Scientist: The target is a DUF1573 domain-containing protein from Cytophagales: MKKLILIFAMAFTAFAVQAQNETEKATTEKEEVKGPVITFDETEKDFGEITQGTKVEHTFKFTNTGTEVLRISNVAATCGCTVPKWPKEPVAPGKTGEIKVSFNSAGKMGKQRSVVRIYSNASEPIEKVTLISNVTKSGK

The starting binder is a nanobody: QLQLVESGGGLVQAGGSLRLSCTASGSTYNMGWFRQGPGKEREFVAVILRVGGITYYVDSVKGRFTISRDNAKNTLYLQMNSLKSEDTAVYYCAAMTRYQRSLKYWGKGTRVTVSS

A model of the two together, with the target as the first chain:
């Protein structure tokens, strides 16, 4: 019992040192971003004050700053946003793409924050862009 | 909290050269340059990847601009040769850290004016 415990303790010490080395290696490997990378010029659009019932649009531009071809599989928006126009064709490394999003303020009031999620094979598989507005009542 | 400070902008005649610098307050991963010309939307210019030093350029600057980096100084460069009036813009440095997966940090920009 006591001899077995001492041997087991020494094995744990050696295992812990090896685990630290593997952790450091894994941390180093995490510094290497692989695959496509979506880089937006801007991730938020603030329309300021808009009159209720107004439909506003914005185009979010991005560049594939990664090493592999980017394929967007879906673009989904929260309530109040129309399904956006996005690149259906692959976006090669170093090439750009556009995501057109619109927001319909009908039935909305006050400060609005609408999130658009971009699903892809990118290193960050769910990217987000945001539309911001303040919907006011003025003459209908 | 990564801060990026661009420098090296100015007035230059068409056909001339200019070198932009961007100093980061800490370690960076991929870095790039964007520009916004008068009355235009911001556009991609160039990017340099941390791994392998791979570079990408917008077609309009290929062969004229060279992106490079000095990781020991946390500094990004853009050598701009054969400048044209269409290169007039505010140039922005962009970067990501090792825990980011896109270029999320931006400088305030440096103005380049190319006169004829």
């Amino acid at each position: 019992m006591k001899k077995l415990i001492l041997i087991f303790a020494m094995a744990f010490t050696a295992f812990a040192v090896q685990a630290q080395n593997e952790t450091e290696k894994a941390t180093t490997e995490k510094e290497e971003v692989k695959g496509p990378v979506i880089t937006f010029d801007e991730t938020e659009k603030d329309f300021g004050e808009i009159t209720q019932g107004t439909k506003v649009e914005h185009t979010f531009k991005f560049t594939n700053t990664g090493t592999e071809v980017l394929r967007i599989s879906n673009v989904a928006a929260t309530c109040g946003c129309t399904v956006p126009k996005w690149p259906k064709e692959p976006v090669a490394p170093g090439k750009t793409g556009e995501i057109k999003v619109s927001f319909n303020s009908a039935g909305k009031m006050g400060k609005q924050r609408s999130v658009v999620r971009i699903y892809s094979n990118a290193s960050e598989p769910i990217e987000k862009v945001t539309l911001i507005s303040n919907v006011t009542k003025s003459g209908k | 909290q990564l801060q990026l400070v661009e420098s090296g902008g100015g007035l230059v005649q068409a056909g001339g050269s200019l070198r932009l610098s961007c100093t980061a307050s800490g370690s960076t991963y991929n870095m790039g340059w964007f520009r916004q010309g008068p009355g235009k939307e911001r556009e991609f210019v160039a990017v340099i990847l941390r791994v392998g030093g791979i570079t990408y350029y917008v077609d309009s600057v290929k062969g004229r601009f060279t992106i490079s980096r000095d990781n020991a100084k946390n500094t990004l460069y853009l050598q701009m040769n054969s400048l044209k009036s269409e290169d007039t813009a505010v140039y922005y440095c962009a970067a990501m850290t090792r825990y980011q997966r896109s270029l999320k940090y931006w400088g305030k920009g440096t103005r380049v004016t190319v006169s004829s």

Where do they meet?

Colleague: Numbering runs sequentially along each chain, without an antibody scheme. Binder Y29, V51 and R98 meet the target's acidic E31–V33 stretch, while binder F44, V47 and Y56 cover target T63, T65 and G66. Binder L103 rests on the target strand at T39, and binder R101 pairs with target E124. All structures and binding effects here come from computation rather than measurement.

Scientist: What about V51I with S102L? Binder V51 lies against target E32, and S102 grazes target V37, I38 and E127.

Colleague: This variant is predicted to bind far more weakly than the parent sequence, meaning the best design so far. It has no reliable pose, so contacts cannot explain why.

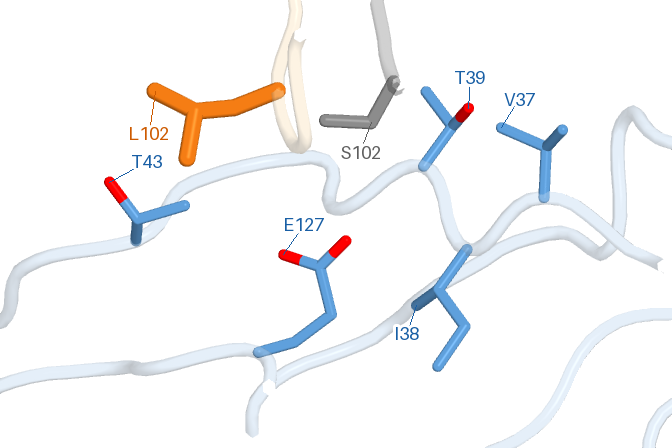
S102L near target V37, I38 and E127, with the old side chain gray, the new one orange and target residues blue. In every panel, a dashed line is a polar contact in that particular model; the text counts only contacts that most of the models share.

Scientist: And V51I with S102F and L103K, which also replaces the leucine on target T39?

Colleague: By the model, binding is much less likely, and the binder's placement is uncertain. Lysine may be a poor substitute for nonpolar packing, though any of the changes could be responsible.

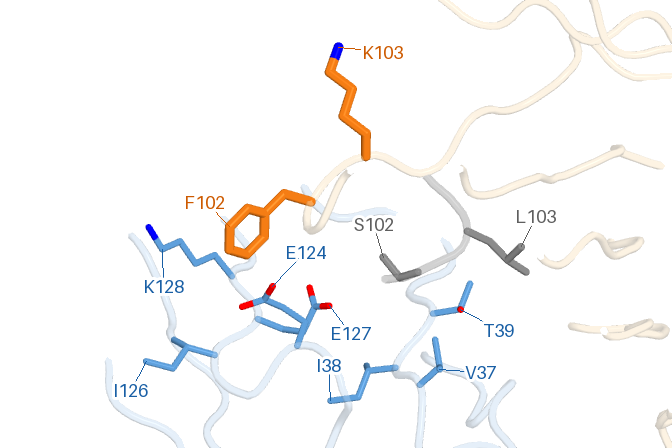
S102F and L103K overlaid on the parent pose, near target V37, T39 and E127.

Scientist: How do N30Y, R101S and S102I fare? Binder N30 brushes target T65, while R101 contacts target S123 and forms the E124 salt bridge.

Colleague: They are predicted to destabilize the complex greatly, leaving no clear pose. Serine cannot keep that salt bridge, which may contribute.

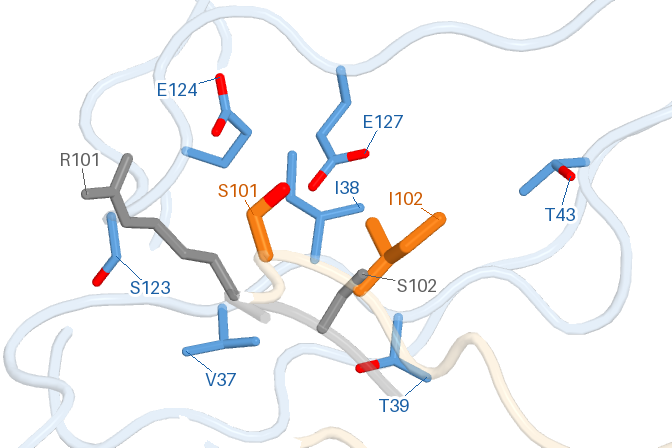
R101S and S102I overlaid on the parent pose, near target S123, E124 and E127.

Scientist: Suppose only V51I and L103K are made, at the contacts with target E32 and T39?

Colleague: Predicted binding is again far weaker, with no dependable structure. This pair is therefore unfavorable even with binder S102 intact.

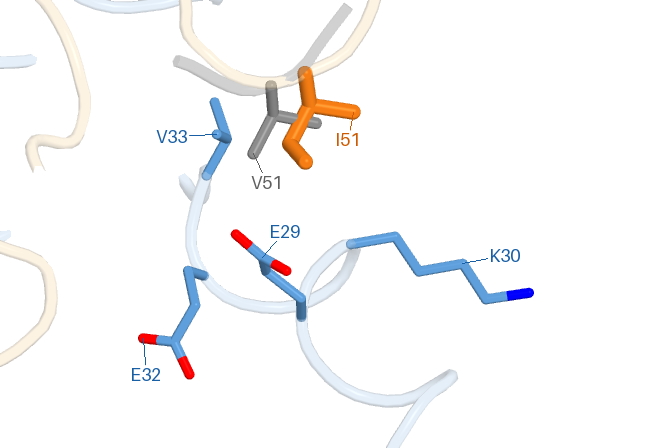
V51I beside target K30, E32 and V33.

Scientist: What of Y29G with I54L? Binder Y29 lies along target E31, E32 and V33, hydrogen bonding to their backbone, and I54 just reaches target T67.

Colleague: The variant is less likely to bind, by the model. Its contacts are unresolved, but glycine removes both ring and hydroxyl and may loosen the loop. A contribution from I54L remains possible.

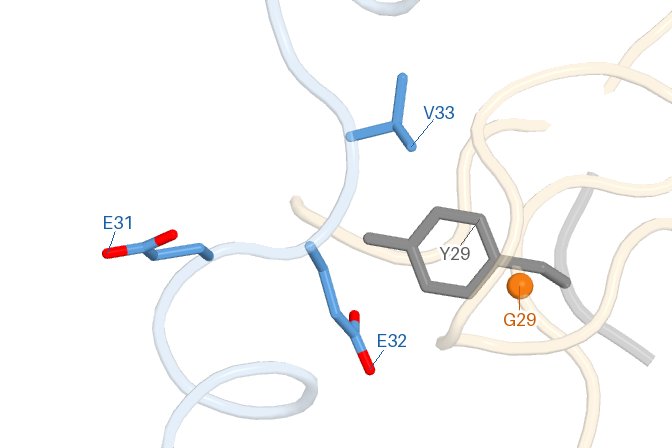
Y29G beside target E31, E32 and V33.

Scientist: And M96T with L103K? Binder M96 lightly touches target V33, and L103 sits on target T39.

Colleague: The prediction is a strongly destabilized complex with no settled pose. This happens without V51I, adding to the suspicion that lysine suits position 103 poorly, although M96T could also matter.

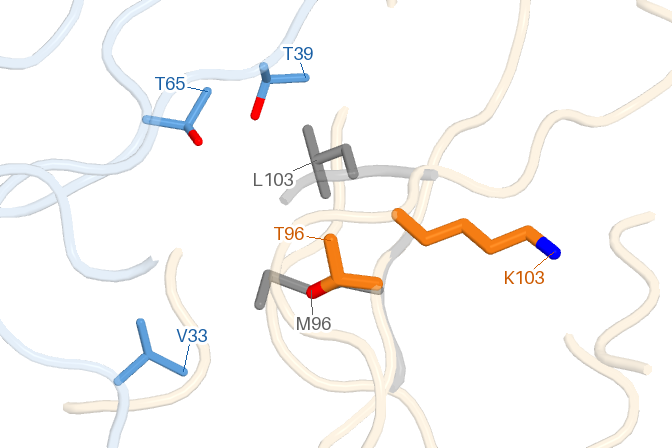
M96T and L103K overlaid on the parent pose, near target V33 and T39.

Scientist: What happens with N30D and V51I, whose original residues skim target T65 and press against target E32, respectively?

Colleague: Binding becomes much less likely in the model, and no trustworthy pose emerges. Added negative charge may be unwelcome at an acidic site, but V51I is also a recurring suspect.

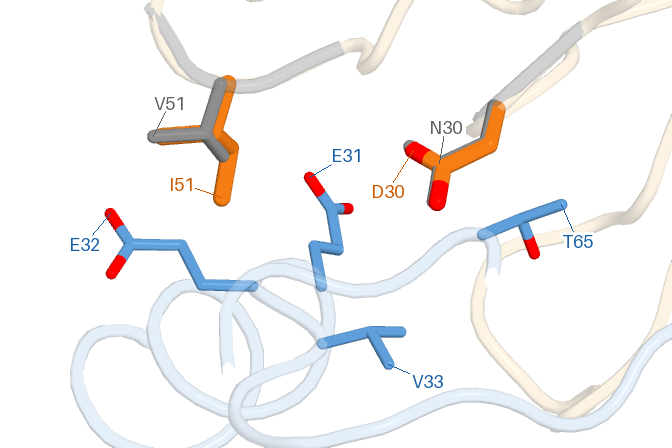
N30D and V51I overlaid on the parent pose, near target E32 and T65.

Scientist: Take V51I with S102P, replacing the serine near target V37, I38 and E127.

Colleague: That variant is predicted to bind far more weakly and cannot be placed with confidence. Proline might distort the loop, though its effect is inseparable from V51I. The starting design remains the parent sequence.

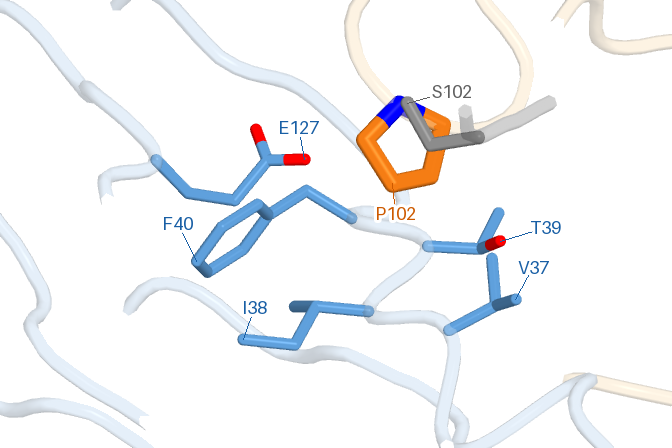
S102P overlaid on the parent pose, near target V37, I38 and E127.

Scientist: What about L49N with R98Y? Binder L49 grazes target T65, G66 and T67, and R98 forms a salt bridge with target E31.

Colleague: The variant is predicted to bind much more tightly and becomes the parent sequence. Binder Y98 rests on target V33, while N49 and the backbone of binder R50 and V51 hydrogen bond to target E32. Binder Y29 trades its bond to the target backbone at V33 for one at K30. Aromatic packing on valine and new partners for the glutamate plausibly outweigh the lost salt bridge, but neither change earns sole credit.

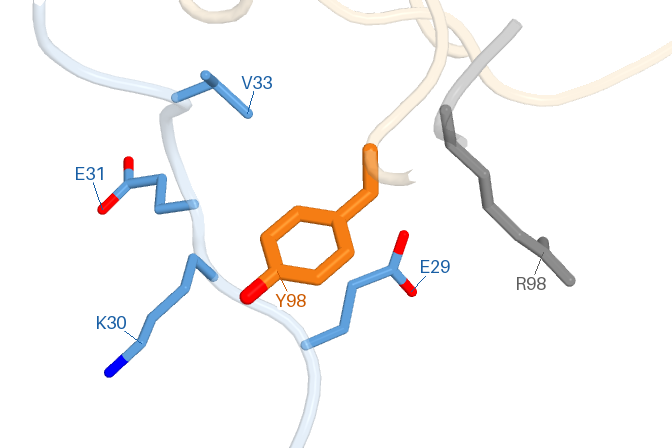
R98Y among target K30, E31 and V33.

Scientist: And N49L, M96G and Q100R? Binder N49 bonds to target E32, M96 now contacts target V33 and V37, and Q100 has no consistent partner.

Colleague: Together they are predicted to stabilize the complex, and all pass into the parent sequence. The restored L49 lies against target T65 and G66, G96 makes no lasting contact, and R100 only brushes target E124. Binder R42 gains a salt bridge with target E42 and binder V51 reaches target T67, though binder Y29 loses some contacts. The interface may be settling differently, and asparagine at 49 is evidently dispensable in this combination.

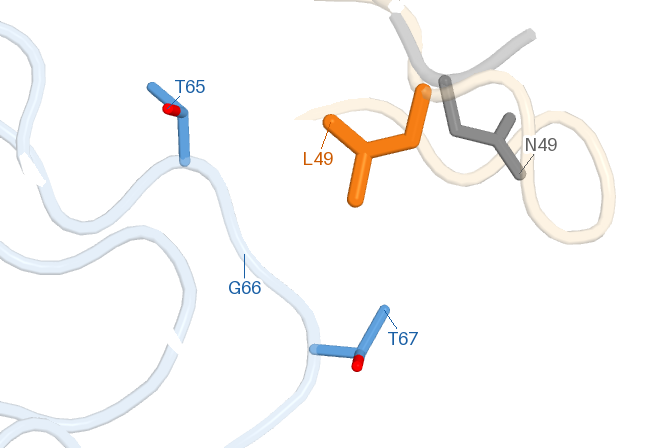
N49L near target T65, G66 and T67, with the earlier binder overlaid on the new pose.

Scientist: How about Y98F with K104P? Binder Y98 now touches target K30 and V33, and K104 forms salt bridges with target E124 and E127.

Colleague: Much weaker binding is predicted, without a reliable pose. Proline removes the charge serving both glutamates and restricts the backbone, so the result need not reflect the missing tyrosine hydroxyl.

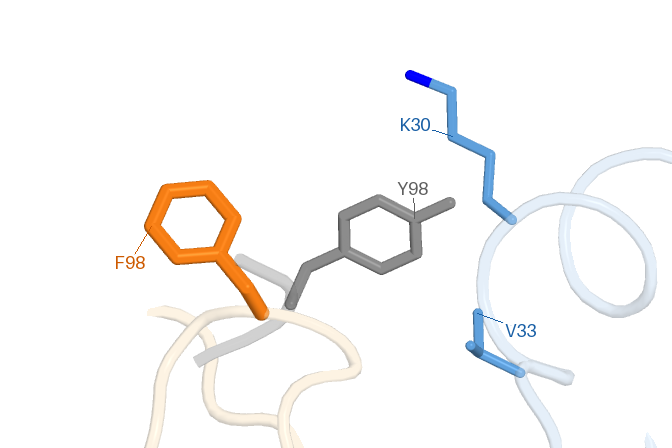
Y98F overlaid on the parent pose, beside target K30 and V33.

Scientist: Consider V51I, Y98R and L103K. Binder V51 contacts target E32 and T67, Y98 covers target K30 and V33, and L103 holds target T39 through packing and a backbone hydrogen bond.

Colleague: By the model, this variant is far less likely to bind. Its arrangement is uncertain, but arginine gives up the aromatic ring, and both other changes recur in unfavorable combinations.

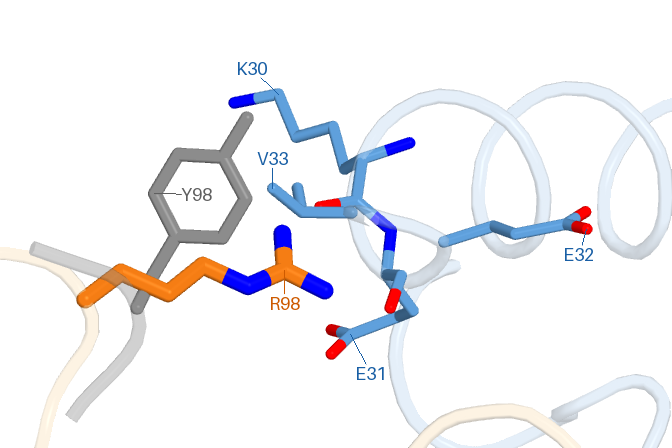
Y98R overlaid on the parent pose, near target K30, E31 and V33.

Scientist: What do R50H, Y98M and R100S do? Binder R50 has a salt bridge to target E31, Y98 meets target K30 and V33, and R100 skims target E124.

Colleague: They are predicted to destabilize the complex. Neither H50 nor M98 keeps a steady contact, while S100 still grazes target E124. Binder L49 and V51 also lose target G66 and T67, respectively. Losing the salt bridge and ring packing is a likely cause.

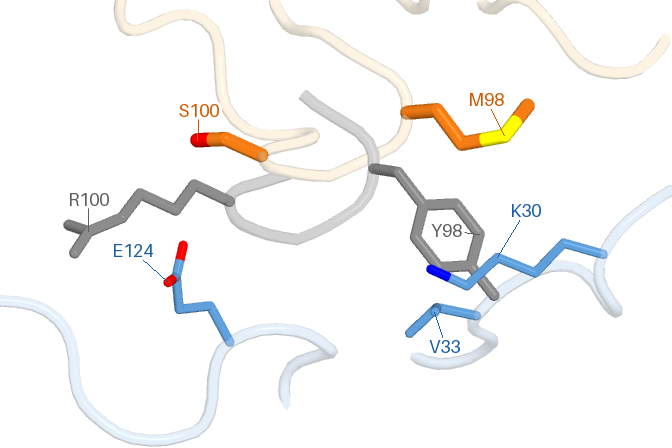
Y98M and R100S with target K30, V33 and E124.

Scientist: And L49W with V51H? Binder L49 sits on target T65 and G66, and V51 on target E32 and T67.

Colleague: This pair is predicted to bind more weakly. W49 reaches target V33, V37 and G66 and bonds to the T65 backbone, but H51 merely brushes target E31. Despite some gains elsewhere, binder R42 loses its salt bridge, and binder Y98 and R101 lose packing. The larger rings may shift the binder at the expense of existing contacts.

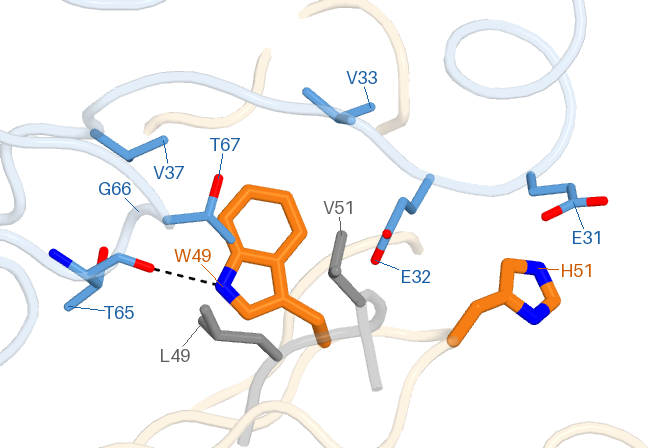
L49W and V51H among target E31, V33, V37, T65 and G66.

Scientist: What about G53D, Y98R and S102P? Binder G53 has no regular partner, Y98 lies on target K30 and V33, and S102 now hydrogen bonds to target E124.

Colleague: A large destabilization is predicted, with no dependable pose, so the parent sequence stands. Removing the ring and the serine hydroxyl could each hurt, as could adding an acid.

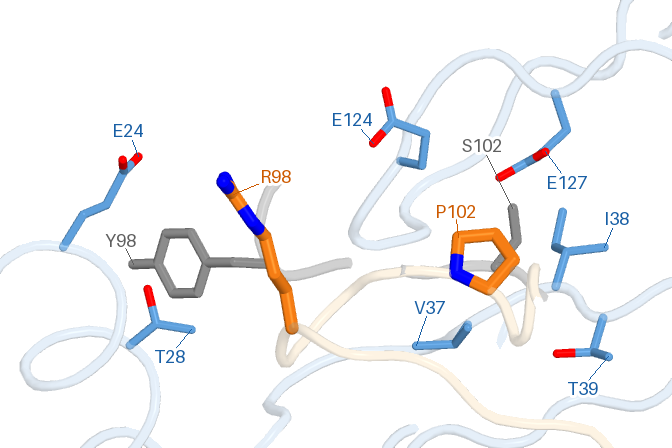
S102P and Y98R, with target V37, T39, E124 and E127.

Scientist: Which design comes out best overall?

Colleague: The one carrying M96G, R98Y and Q100R, with leucine back at 49. It has a confidently modelled interface and is predicted to bind far more tightly than the start: QLQLVESGGGLVQAGGSLRLSCTASGSTYNMGWFRQGPGKEREFVAVILRVGGITYYVDSVKGRFTISRDNAKNTLYLQMNSLKSEDTAVYYCAAGTYYRRSLKYWGKGTRVTVSS

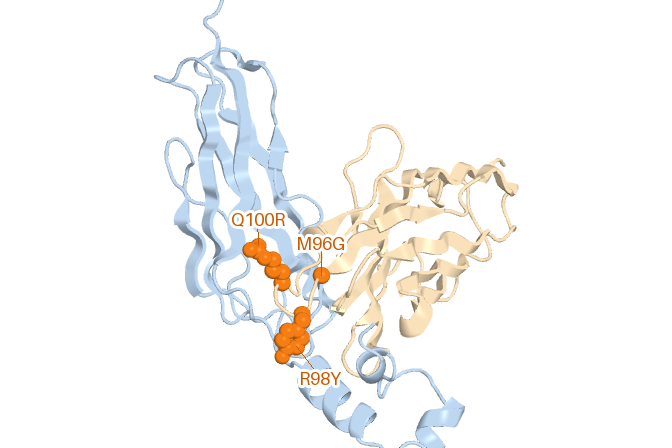
The whole final complex, with the target pale blue, the binder pale orange and side chains that differ from the start as orange spheres.

Scientist: So what does this target want from a binder?

Colleague: The predictions favor tyrosines at binder 29 and 98 along target K30–V33, the first bonding to backbone and the second supplying ring packing. They favor positive charges facing target glutamates: binder R42 with E42, R50 with E31, and K104 with E124 and E127, supported by binder S102 bonding to E124. Around the target's threonines they favor aromatic or aliphatic surfaces: binder F34 and L103 at T39, F44 at T63, V47, L49 and Y56 at T65, and V51 at T67.

They disfavor variants carrying isoleucine at binder 51, lysine at 103, large rings at both 49 and 51, or replacements for Y29, Y98, S102 or K104. Those changes all come in combinations, so each individual warning remains an inference.